Designing an antibody against a bulb-type lectin domain

A tyrosine on one strand of the target sits where both chains of the starting antibody can reach it. The target is a bulb-type lectin domain-containing protein from Mucilaginibacter, and the binder is an antibody Fv, numbered sequentially along each chain. All structures and binding outcomes here are computed, with nothing measured.

Target sequence: MRYTIDLNKITLANGYSIEFNYKIKKTLTVHDVVIIVIDPPYDVIYNYNVFAISLTGDFLWRIGEIGSYCWESDHCPYVEAIVNENHELVLFNWCDTAVIVNYQTGQVIRTYQTK

Starting design: VH: QVQLQESGPGLVKPSETLSLTCTVSGGSVSIRSLYWGWIRQPPGKGLEWIGSIRLSEGTYYNPSLKSRVTISVDTSKNQFSLKMNSMTAADTAVYYCARARGTSDPDVKLPGGNEFAYWGQGTLVTVSS VL: QSALTQPPSVSGAPGQRVAISCTGSSAYIGDDNDVHWYQQLPRTAPKLLIYGNTNRRSGVPDRFSGSQSGTSASLVITGLQPEDEADYFCQSFDDSSKRFVFGTGTKVTVL

Predicted starting complex, target first:
């Protein structure tokens, strides 16, 4: 494989490694970019929990603000990442929001509610 | 595989402008967090950083050269370029383009950062009448 | 004056140990500044050997090691080989001015 994961650490084929604050929950490769979703503890507010790196070990971006819509909770970490039928990177947070993101830059393109 | 290759004239007359281009393959100049740099080396001497561009921050130049140097990116051609005005014999050197990764987010532990892991092969530029 | 100073040359016989120092002010070498090392063989581009003070790039032999303490960094070559004869440069980055700074360079001669 082009990389390996050990808890909070990802190691690329070229030997570069990158560590995050929390366990890596999911990765998704989009062309030459690895999207990384980490799994913060339930008792910590950590909503910007998606990162992107290149397959050569370069840090590219971290997901930014989207104008949260969590009515009674500030706890809206991301839980899933996919590529949709239109070849767009889509992130889903705990607060029923889907976020379409430029996979190269991390710029939020648009959002929509999933419920 | 990321590869960088310099192109441009090998001979420049005094007082004229040097124009060099670095063509990037196997990677993208559009990655905003990377540094795209120019470094030169006079024959038999050390390495001198000329300047670099990071799309997320801006363009930075060696203060000793700043008044006559311009670095730019052409994302449509996947290239970045160096222009240096008012060339003199002291500017005779091998010119390298190179790519460095930037420092990471505070919550990301990246061993290193700001190292040039990818270099062009270099091009000799001679300033002579 | 260069911000990063290296000895102009060091030498050793095959199998011996050589060390190359890189010294600078706290603006260039310290807790917040990593030092990287490059090998340059004759008429070739520099090649990254060590990044982040101590990390060998993939494919670099174990005989190369880096360290940093205070305002000084060191590249050590053990078991010196004839092919190690080259110029070696340290490099750091001043985040306040966004400047890349190379050391003065050290020629390693294998006797």
């Amino acid at each position: 494989m082009r990389y390996t994961i050990d808890l909070n650490k990802i190691t690329l084929a070229n030997g570069y490694s990158i560590e995050f604050n929390y366990k890596i929950k999911k990765t998704l490769t989009v062309h030459d970019v690895v999207i990384i979703v980490i799994d913060p503890p339930y008792d910590v507010i950590y909503n910007y929990n998606v990162f992107a790196i290149s397959l050569t070990g370069d840090f590219l971006w971290r997901i930014g603000e989207i104008g949260s819509y969590c009515w009674e909770s500030d706890h809206c970490p991301y839980v899933e990442a996919i590529v949709n039928e239109n070849h767009e990177l889509v992130l889903f947070n705990w607060c029923d929001t889907a976020v379409i993101v430029n996979y190269q830059t991390g710029q939020v393109i648009r959002t929509y509610q999933t419920k | 595989q990321v590869q960088l290759q310099e192109s441009g004239p090998g001979l420049v007359k005094p007082s004229e402008t040097l124009s060099l281009t670095c063509t990037v393959s196997g990677g993208s100049v559009s990655i905003r967090s990377l540094y795209w740099g120019w470094i030169r080396q006079p024959p038999g001497k050390g390495l001198e950083w000329i300047g670099s561009i990071r799309l997320s921050e801006g363009t930075y130049y060696n203060p000793s050269l700043k008044s006559r140097v311009t670095i730019s990116v052409d994302t449509s051609k996947n290239q970045f370029s160096l222009k240096m005005n008012s060339m003199t014999a002291a500017d005779t050197a091998v010119y390298y383009c190179a790519r460095a990764r930037g420092t990471s987010d505070p919550d990301v532990k990246l061993p290193g950062g700001n190292e040039f892991a990818y270099w062009g092969q270099g091009t000799l530029v001679t300033v002579s009448s | 004056q260069s911000a990063l100073t290296q000895p102009p040359s060091v030498s050793g016989a095959p199998g011996q140990r050589v060390a190359i120092s890189c010294t600078g002010s706290s603006a260039y070498i310290g807790d917040d500044n990593d030092v990287h090392w490059y090998q340059q063989l004759p008429r070739t581009a520099p090649k990254l050997l060590i990044y982040g003070n101590t990390n060998r790039r993939s494919g670099v032999p174990d005989r190369f090691s880096g360290s940093q303490s205070g305002t000084s960094a060191s590249l050590v070559i053990t078991g010196l080989q004839p092919e190690d004869e080259a110029d070696y440069f340290c490099q750091s980055f001043d985040d306040s001015s966004k400047r890349f700074v190379f050391g003065t360079g050290t020629k390693v001669t294998v006797l």

That tyrosine is the target's Tyr16. The antibody's CDR-H3 loop supplies most contacts, also reaching the target's Phe59 and Arg62. Each trial is compared with the reference, the best design so far.

Problem: In trial 1, is heavy-chain Y118H predicted to be favourable or unfavourable for binding?

Solution: Unfavourable. This CDR-H3 tyrosine grazes the target's Asn14 and Thr56, whereas histidine makes no steady contact. The larger ring may help fill the edge of the interface.

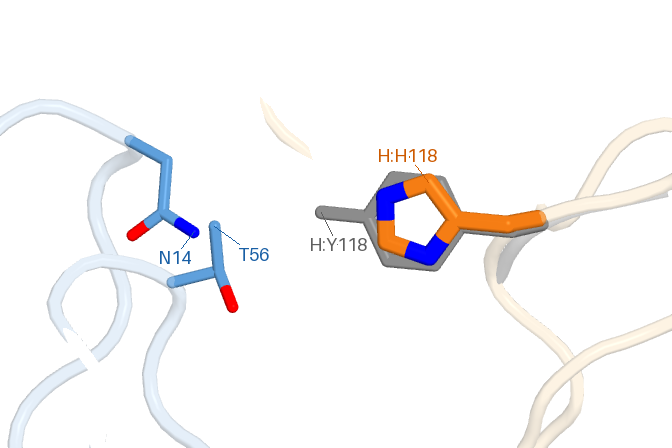
Heavy-chain Y118H near the target's Asn14 and Thr56, with the old side chain gray, the new one orange and target residues blue. Throughout, dashed lines are the polar contacts of just the one model drawn; the text goes by what most predictions agree on, which may be fewer bonds.

Problem: In which direction does heavy-chain R101K push predicted binding in trial 2?

Solution: Downward. This CDR-H3 arginine rests against the target's Tyr16 and Asp58 and hydrogen-bonds to the Gly57 backbone. Lysine only brushes Gly57 and Asp58, and neighbouring contacts rearrange. Charge is preserved, so arginine's flat, hydrogen-bonding guanidinium group probably matters.

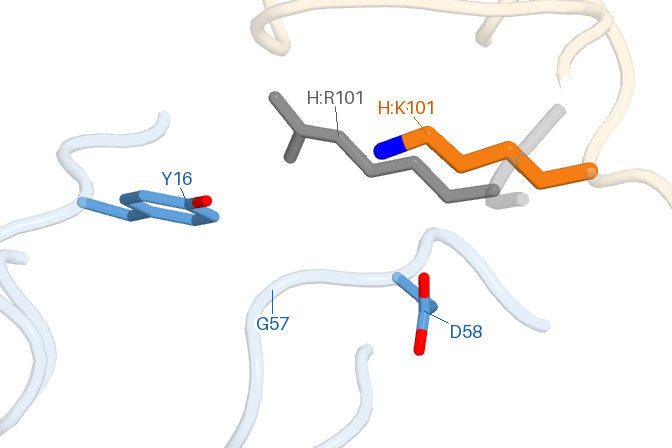
Heavy-chain R101K with the target's Tyr16, Gly57 and Asp58.

Problem: True or false: trial 3, combining heavy-chain S33L and L110I with light-chain Y51E, strengthens predicted binding.

Solution: False; it weakens. In CDR-H1, Leu33 trades serine's hydrogen bond to the target's Phe59 backbone for packing against Phe59, Leu60 and Trp61. Heavy-chain Ile110 keeps the target's Ile18 and adds Phe59. Light-chain Glu51, in the framework, gains a hydrogen bond to the target's Tyr16, while heavy-chain Glu115 loses its own. Lost hydrogen bonds may outweigh the gains, but no replacement can be singled out.

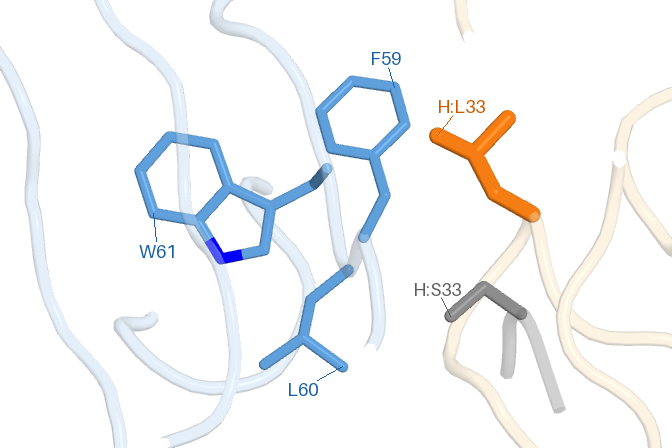
Heavy-chain S33L with the target's Phe59, Leu60 and Trp61.

Problem: Is the target expected to be bound less tightly after trial 4, with heavy-chain G113E, E115D and F116I?

Solution: No, more tightly, and this becomes the reference. Within CDR-H3, positions 113 and 116 make no steady target contact before or after. The shorter Asp115 gives up a hydrogen bond to the target's Tyr16, and heavy-chain Arg101 forms one. The contacts do not clearly explain the gain, which belongs to the replacements jointly.

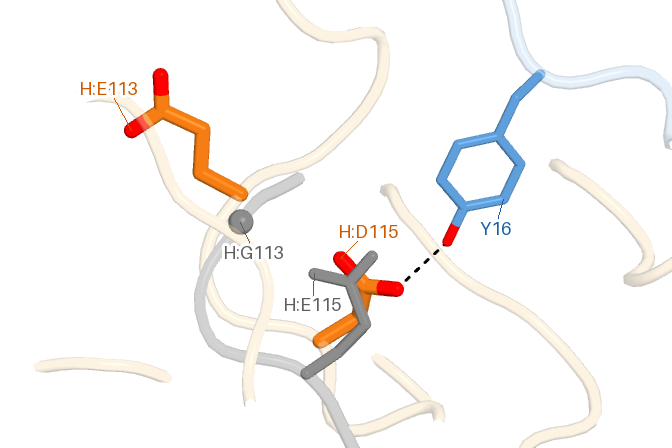
Heavy-chain E115D and G113E with the target's Tyr16.

Problem: A quick check on heavy-chain D107E in trial 5: predicted gain, loss or wash?

Solution: Loss. Both acids at this CDR-H3 position hydrogen-bond to the target's Asn21 and Tyr46 and form a salt bridge with Arg62, but glutamate no longer packs against Arg62. Its extra methylene probably loosens a snug fit.

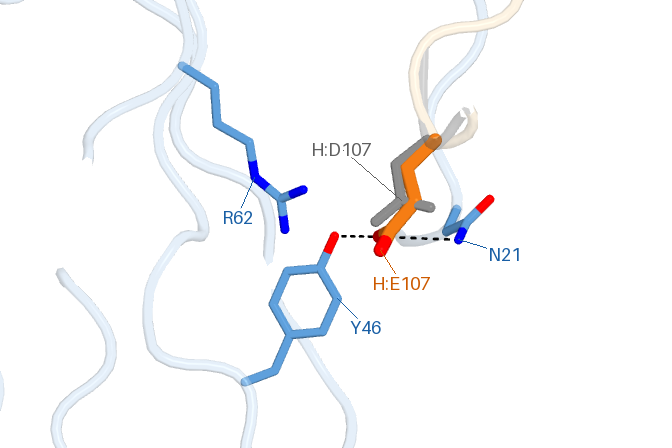
Heavy-chain D107E with the target's Asn21, Tyr46 and Arg62.

Problem: State whether light-chain Y51D, in trial 6, is modelled as favourable or unfavourable for binding.

Solution: Neither; it looks neutral, and the reference stays. Ring packing against the target's Tyr16 gives way to a hydrogen bond. Heavy-chain Ser33 gains contacts with the target's Phe59 and Leu60, while heavy-chain Lys109 loses some with Glu19 and Asn21. These exchanges may cancel.

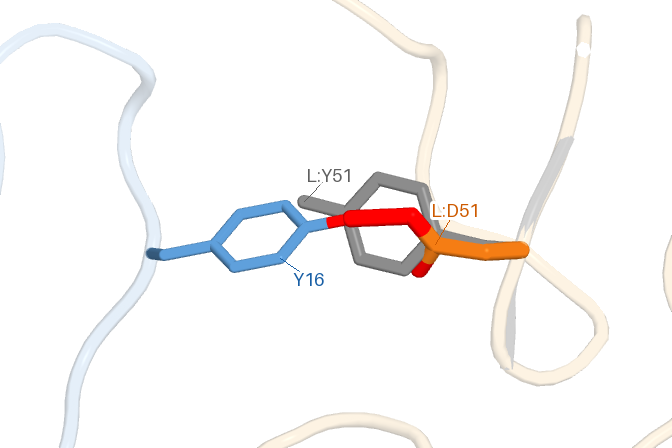
Light-chain Y51D with the target's Tyr16, the old binder laid onto the new pose.

Problem: Which way does heavy-chain D105G move computed binding in trial 7?

Solution: Sharply downward. This CDR-H3 aspartate lies against the target's Phe59 and forms a salt bridge with Arg62. With glycine, the complex cannot be modelled reliably. Losing the charge pair and making the loop more flexible could both contribute.

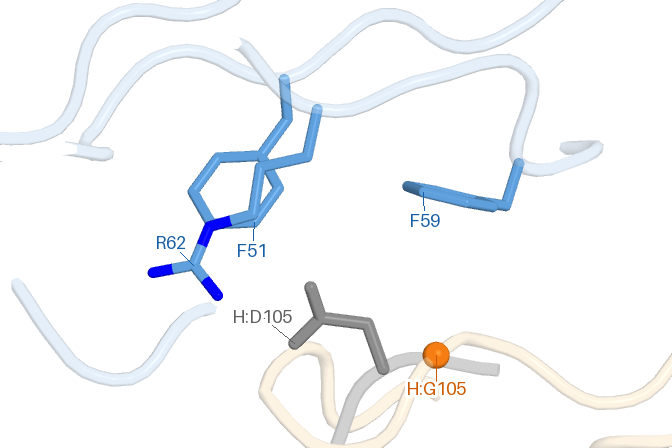
Heavy-chain D105G with the target's Phe51, Phe59 and Arg62.

Problem: True or false: trial 8, with heavy-chain I31R and S33D and light-chain Y51T, improves predicted binding.

Solution: False; it becomes much weaker. Heavy-chain Arg31 still touches the target's Leu60, and light-chain Thr51 still touches Tyr16. Heavy-chain Asp33 loses the bond to the target's Phe59 backbone, and heavy-chain Arg101 loses its bond to Tyr16. New CDR-H1 charges may suit this hydrophobic patch poorly, though their effect is not isolated.

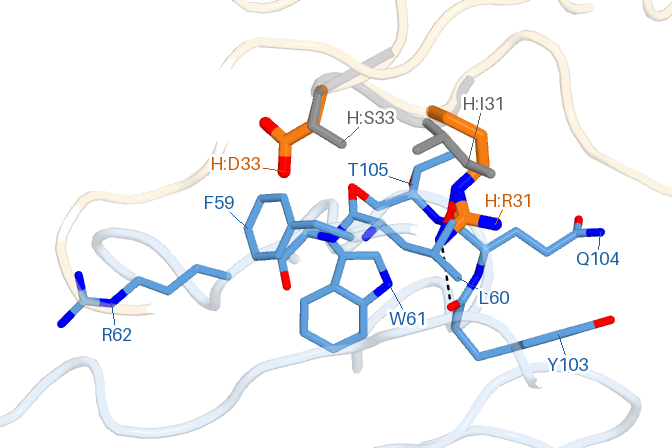
Heavy-chain I31R and S33D near the target's Phe59, Leu60 and Trp61, the old binder laid onto the new pose.

Problem: Will the modelled grip on the target be looser after heavy-chain R101W in trial 9?

Solution: Yes, far looser. Arginine both packs against and hydrogen-bonds to the target's Tyr16, while tryptophan yields no trustworthy arrangement. Taken with the lysine result, this suggests that neither charge nor a flat surface alone can stand in for arginine.

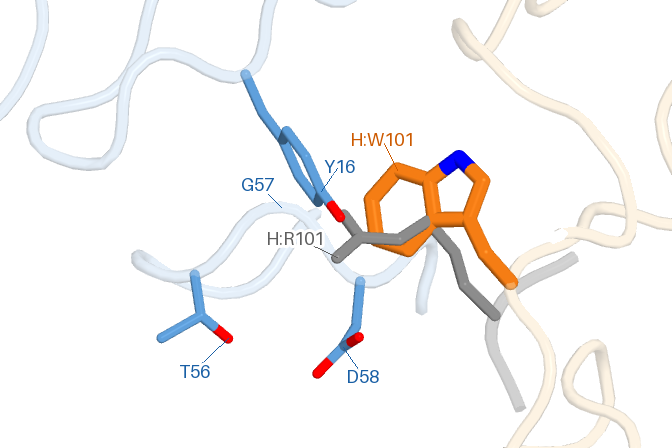
Heavy-chain R101W with the target's Tyr16, Thr56, Gly57 and Asp58.

Problem: Is heavy-chain I116L, in trial 10, a predicted gain, loss or wash?

Solution: Gain, and it is carried forward in the new reference. Neither side chain steadily touches the target, so contacts offer no explanation. Leucine may support the base of CDR-H3 better.

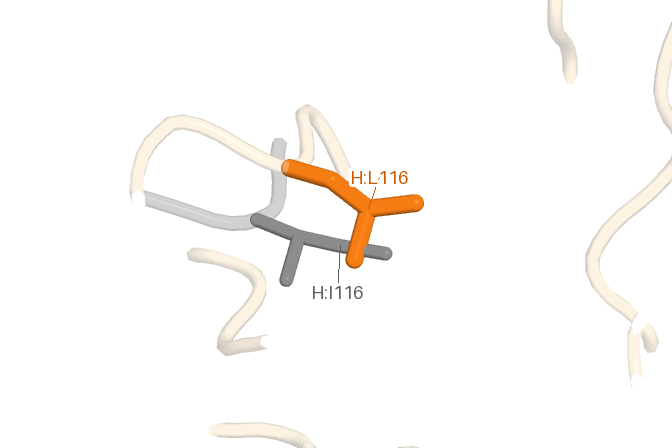
Heavy-chain I116L, with no target residue close enough to draw.

Problem: In trial 11, is heavy-chain G102N computed to be favourable or unfavourable for binding?

Solution: Unfavourable. Glycine just reaches the target's Phe59, and asparagine loses that touch. CDR-H3 may rely on glycine's compactness or backbone freedom here.

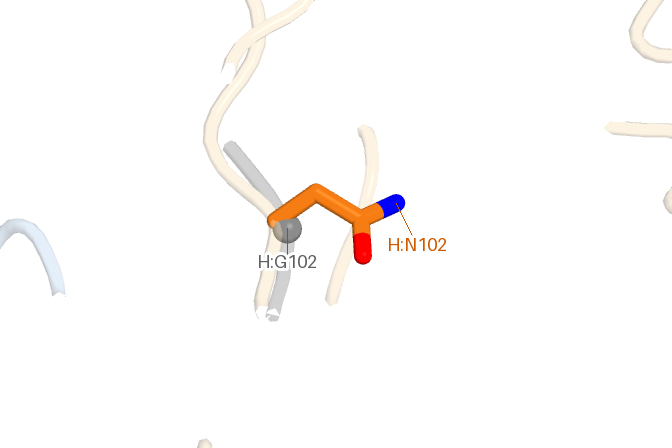
Heavy-chain G102N, with no target residue close enough to draw.

Problem: In which direction do heavy-chain V29I, E113G and L116F push predicted binding in trial 12?

Solution: Steeply downward. None of these positions holds a steady target contact, before or after, so the cause is probably indirect. Two replacements restore starting residues in CDR-H3, consistent with the earlier gains there, but V29I in CDR-H1 could also contribute.

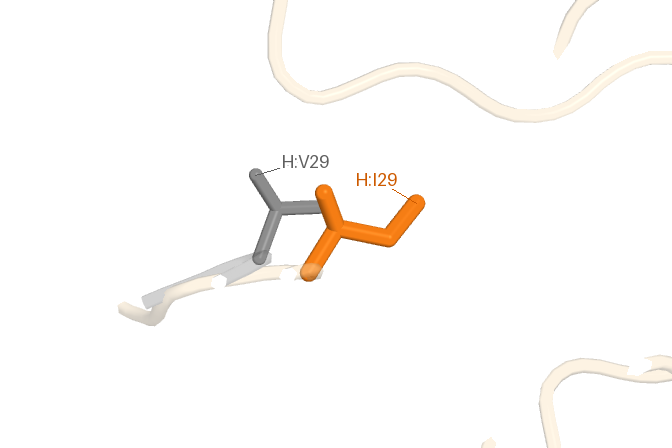
Heavy-chain V29I, with no target residue close enough to draw.

Problem: True or false: heavy-chain S33Y, P111F and G112L are expected to strengthen binding in trial 13.

Solution: False; predicted binding falls greatly. In CDR-H3, Phe111 and Leu112 add packing and backbone hydrogen bonds with the target's Ser17 and Tyr16, respectively. Heavy-chain Tyr33 packs against the target's Phe59 but loses serine's hydrogen bond. Replacing proline and glycine may strain the loop, although the contacts cannot establish this.

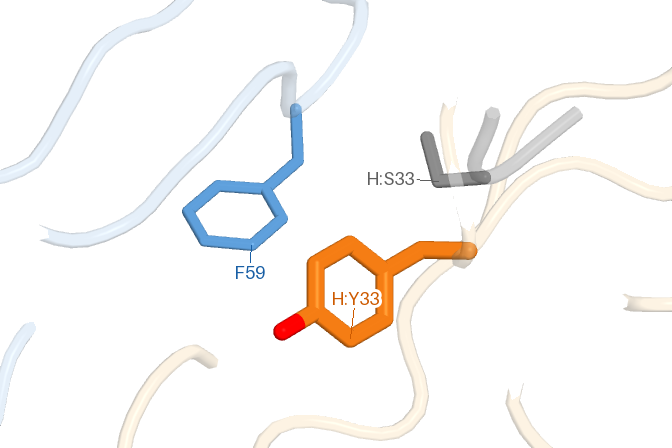
Heavy-chain S33Y with the target's Phe59.

Problem: Is the target predicted to be held less tightly after light-chain R57H in trial 14?

Solution: No, far more tightly, making this the reference. The CDR-L2 arginine has no steady target contact, whereas histidine packs against the target's Tyr16 and hydrogen-bonds to it. Heavy-chain Asp115 also settles against Tyr16, and light-chain Tyr51 bonds to the target's Gly15 backbone. A compact polar ring seems well matched to the tyrosine's aromatic yet polar character.

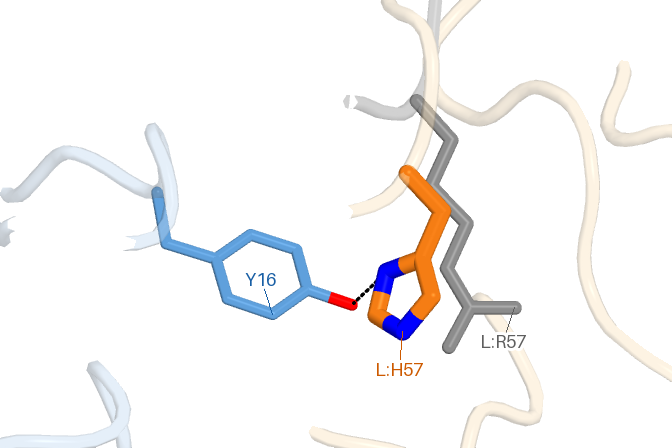
Light-chain R57H with the target's Tyr16.

Problem: A quick check on light-chain S58D in trial 15: modelled gain, loss or wash?

Solution: Wash, so serine stays. Aspartate turns a glancing CDR-L2 contact with the target's Asn14 into firmer packing, which apparently adds little at this edge.

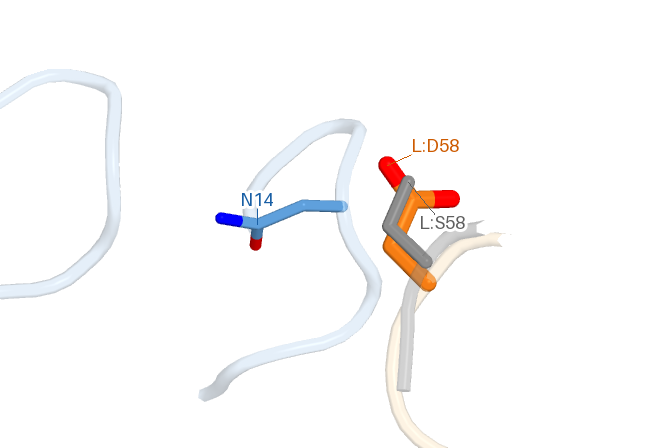
Light-chain S58D with the target's Asn14.

Problem: State whether heavy-chain K109Y, in trial 16, is predicted to help or hinder binding.

Solution: It hinders. Tyrosine keeps the backbone hydrogen bond from CDR-H3 to the target's Glu19, packs against Glu19, Phe20 and Asn21, and hydrogen-bonds to Asn21. These additions leave the loss unexplained, though lysine's positive charge may suit the acidic Glu19.

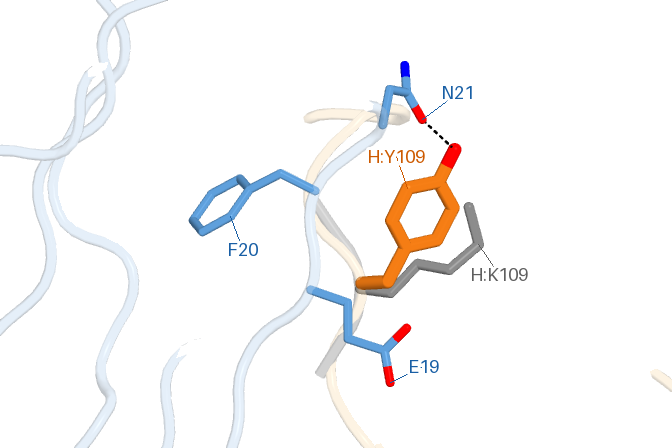
Heavy-chain K109Y with the target's Glu19, Phe20 and Asn21.

The best design overall comes from trial 14 and carries heavy-chain G113E, E115D and F116L with light-chain R57H. It is predicted to bind far better than the start, through a confidently modelled interface.

Final design: VH: QVQLQESGPGLVKPSETLSLTCTVSGGSVSIRSLYWGWIRQPPGKGLEWIGSIRLSEGTYYNPSLKSRVTISVDTSKNQFSLKMNSMTAADTAVYYCARARGTSDPDVKLPGENDLAYWGQGTLVTVSS VL: QSALTQPPSVSGAPGQRVAISCTGSSAYIGDDNDVHWYQQLPRTAPKLLIYGNTNRHSGVPDRFSGSQSGTSASLVITGLQPEDEADYFCQSFDDSSKRFVFGTGTKVTVL

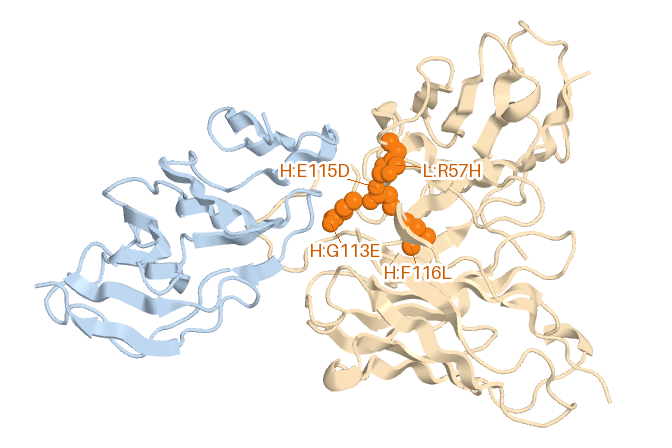
The whole final complex, with the target pale blue, the binder pale orange and side chains that differ from the start as orange spheres.

The predictions favour surrounding the target's Tyr16 with side chains that offer both packing and hydrogen bonding, particularly light-chain His57 and heavy-chain Arg101. They favour short acids at heavy-chain 105 and 107, facing the target's Arg62. Heavy-chain Val108 and Leu110, never varied alone, cover the target's hydrophobic Ile18, Phe20, Phe51 and Phe59. Behind the interface, leucine is preferred at heavy-chain 116.

The predictions also favour keeping heavy-chain Gly102, Lys109 and Tyr118, and disfavour lengthening Asp107, removing the Asp105 side chain or substituting Arg101. Every combination replacing heavy-chain Ser33 with something larger fares worse, so a small hydrogen-bonding residue looks safest there. Added contacts alone do not ensure stronger predicted binding.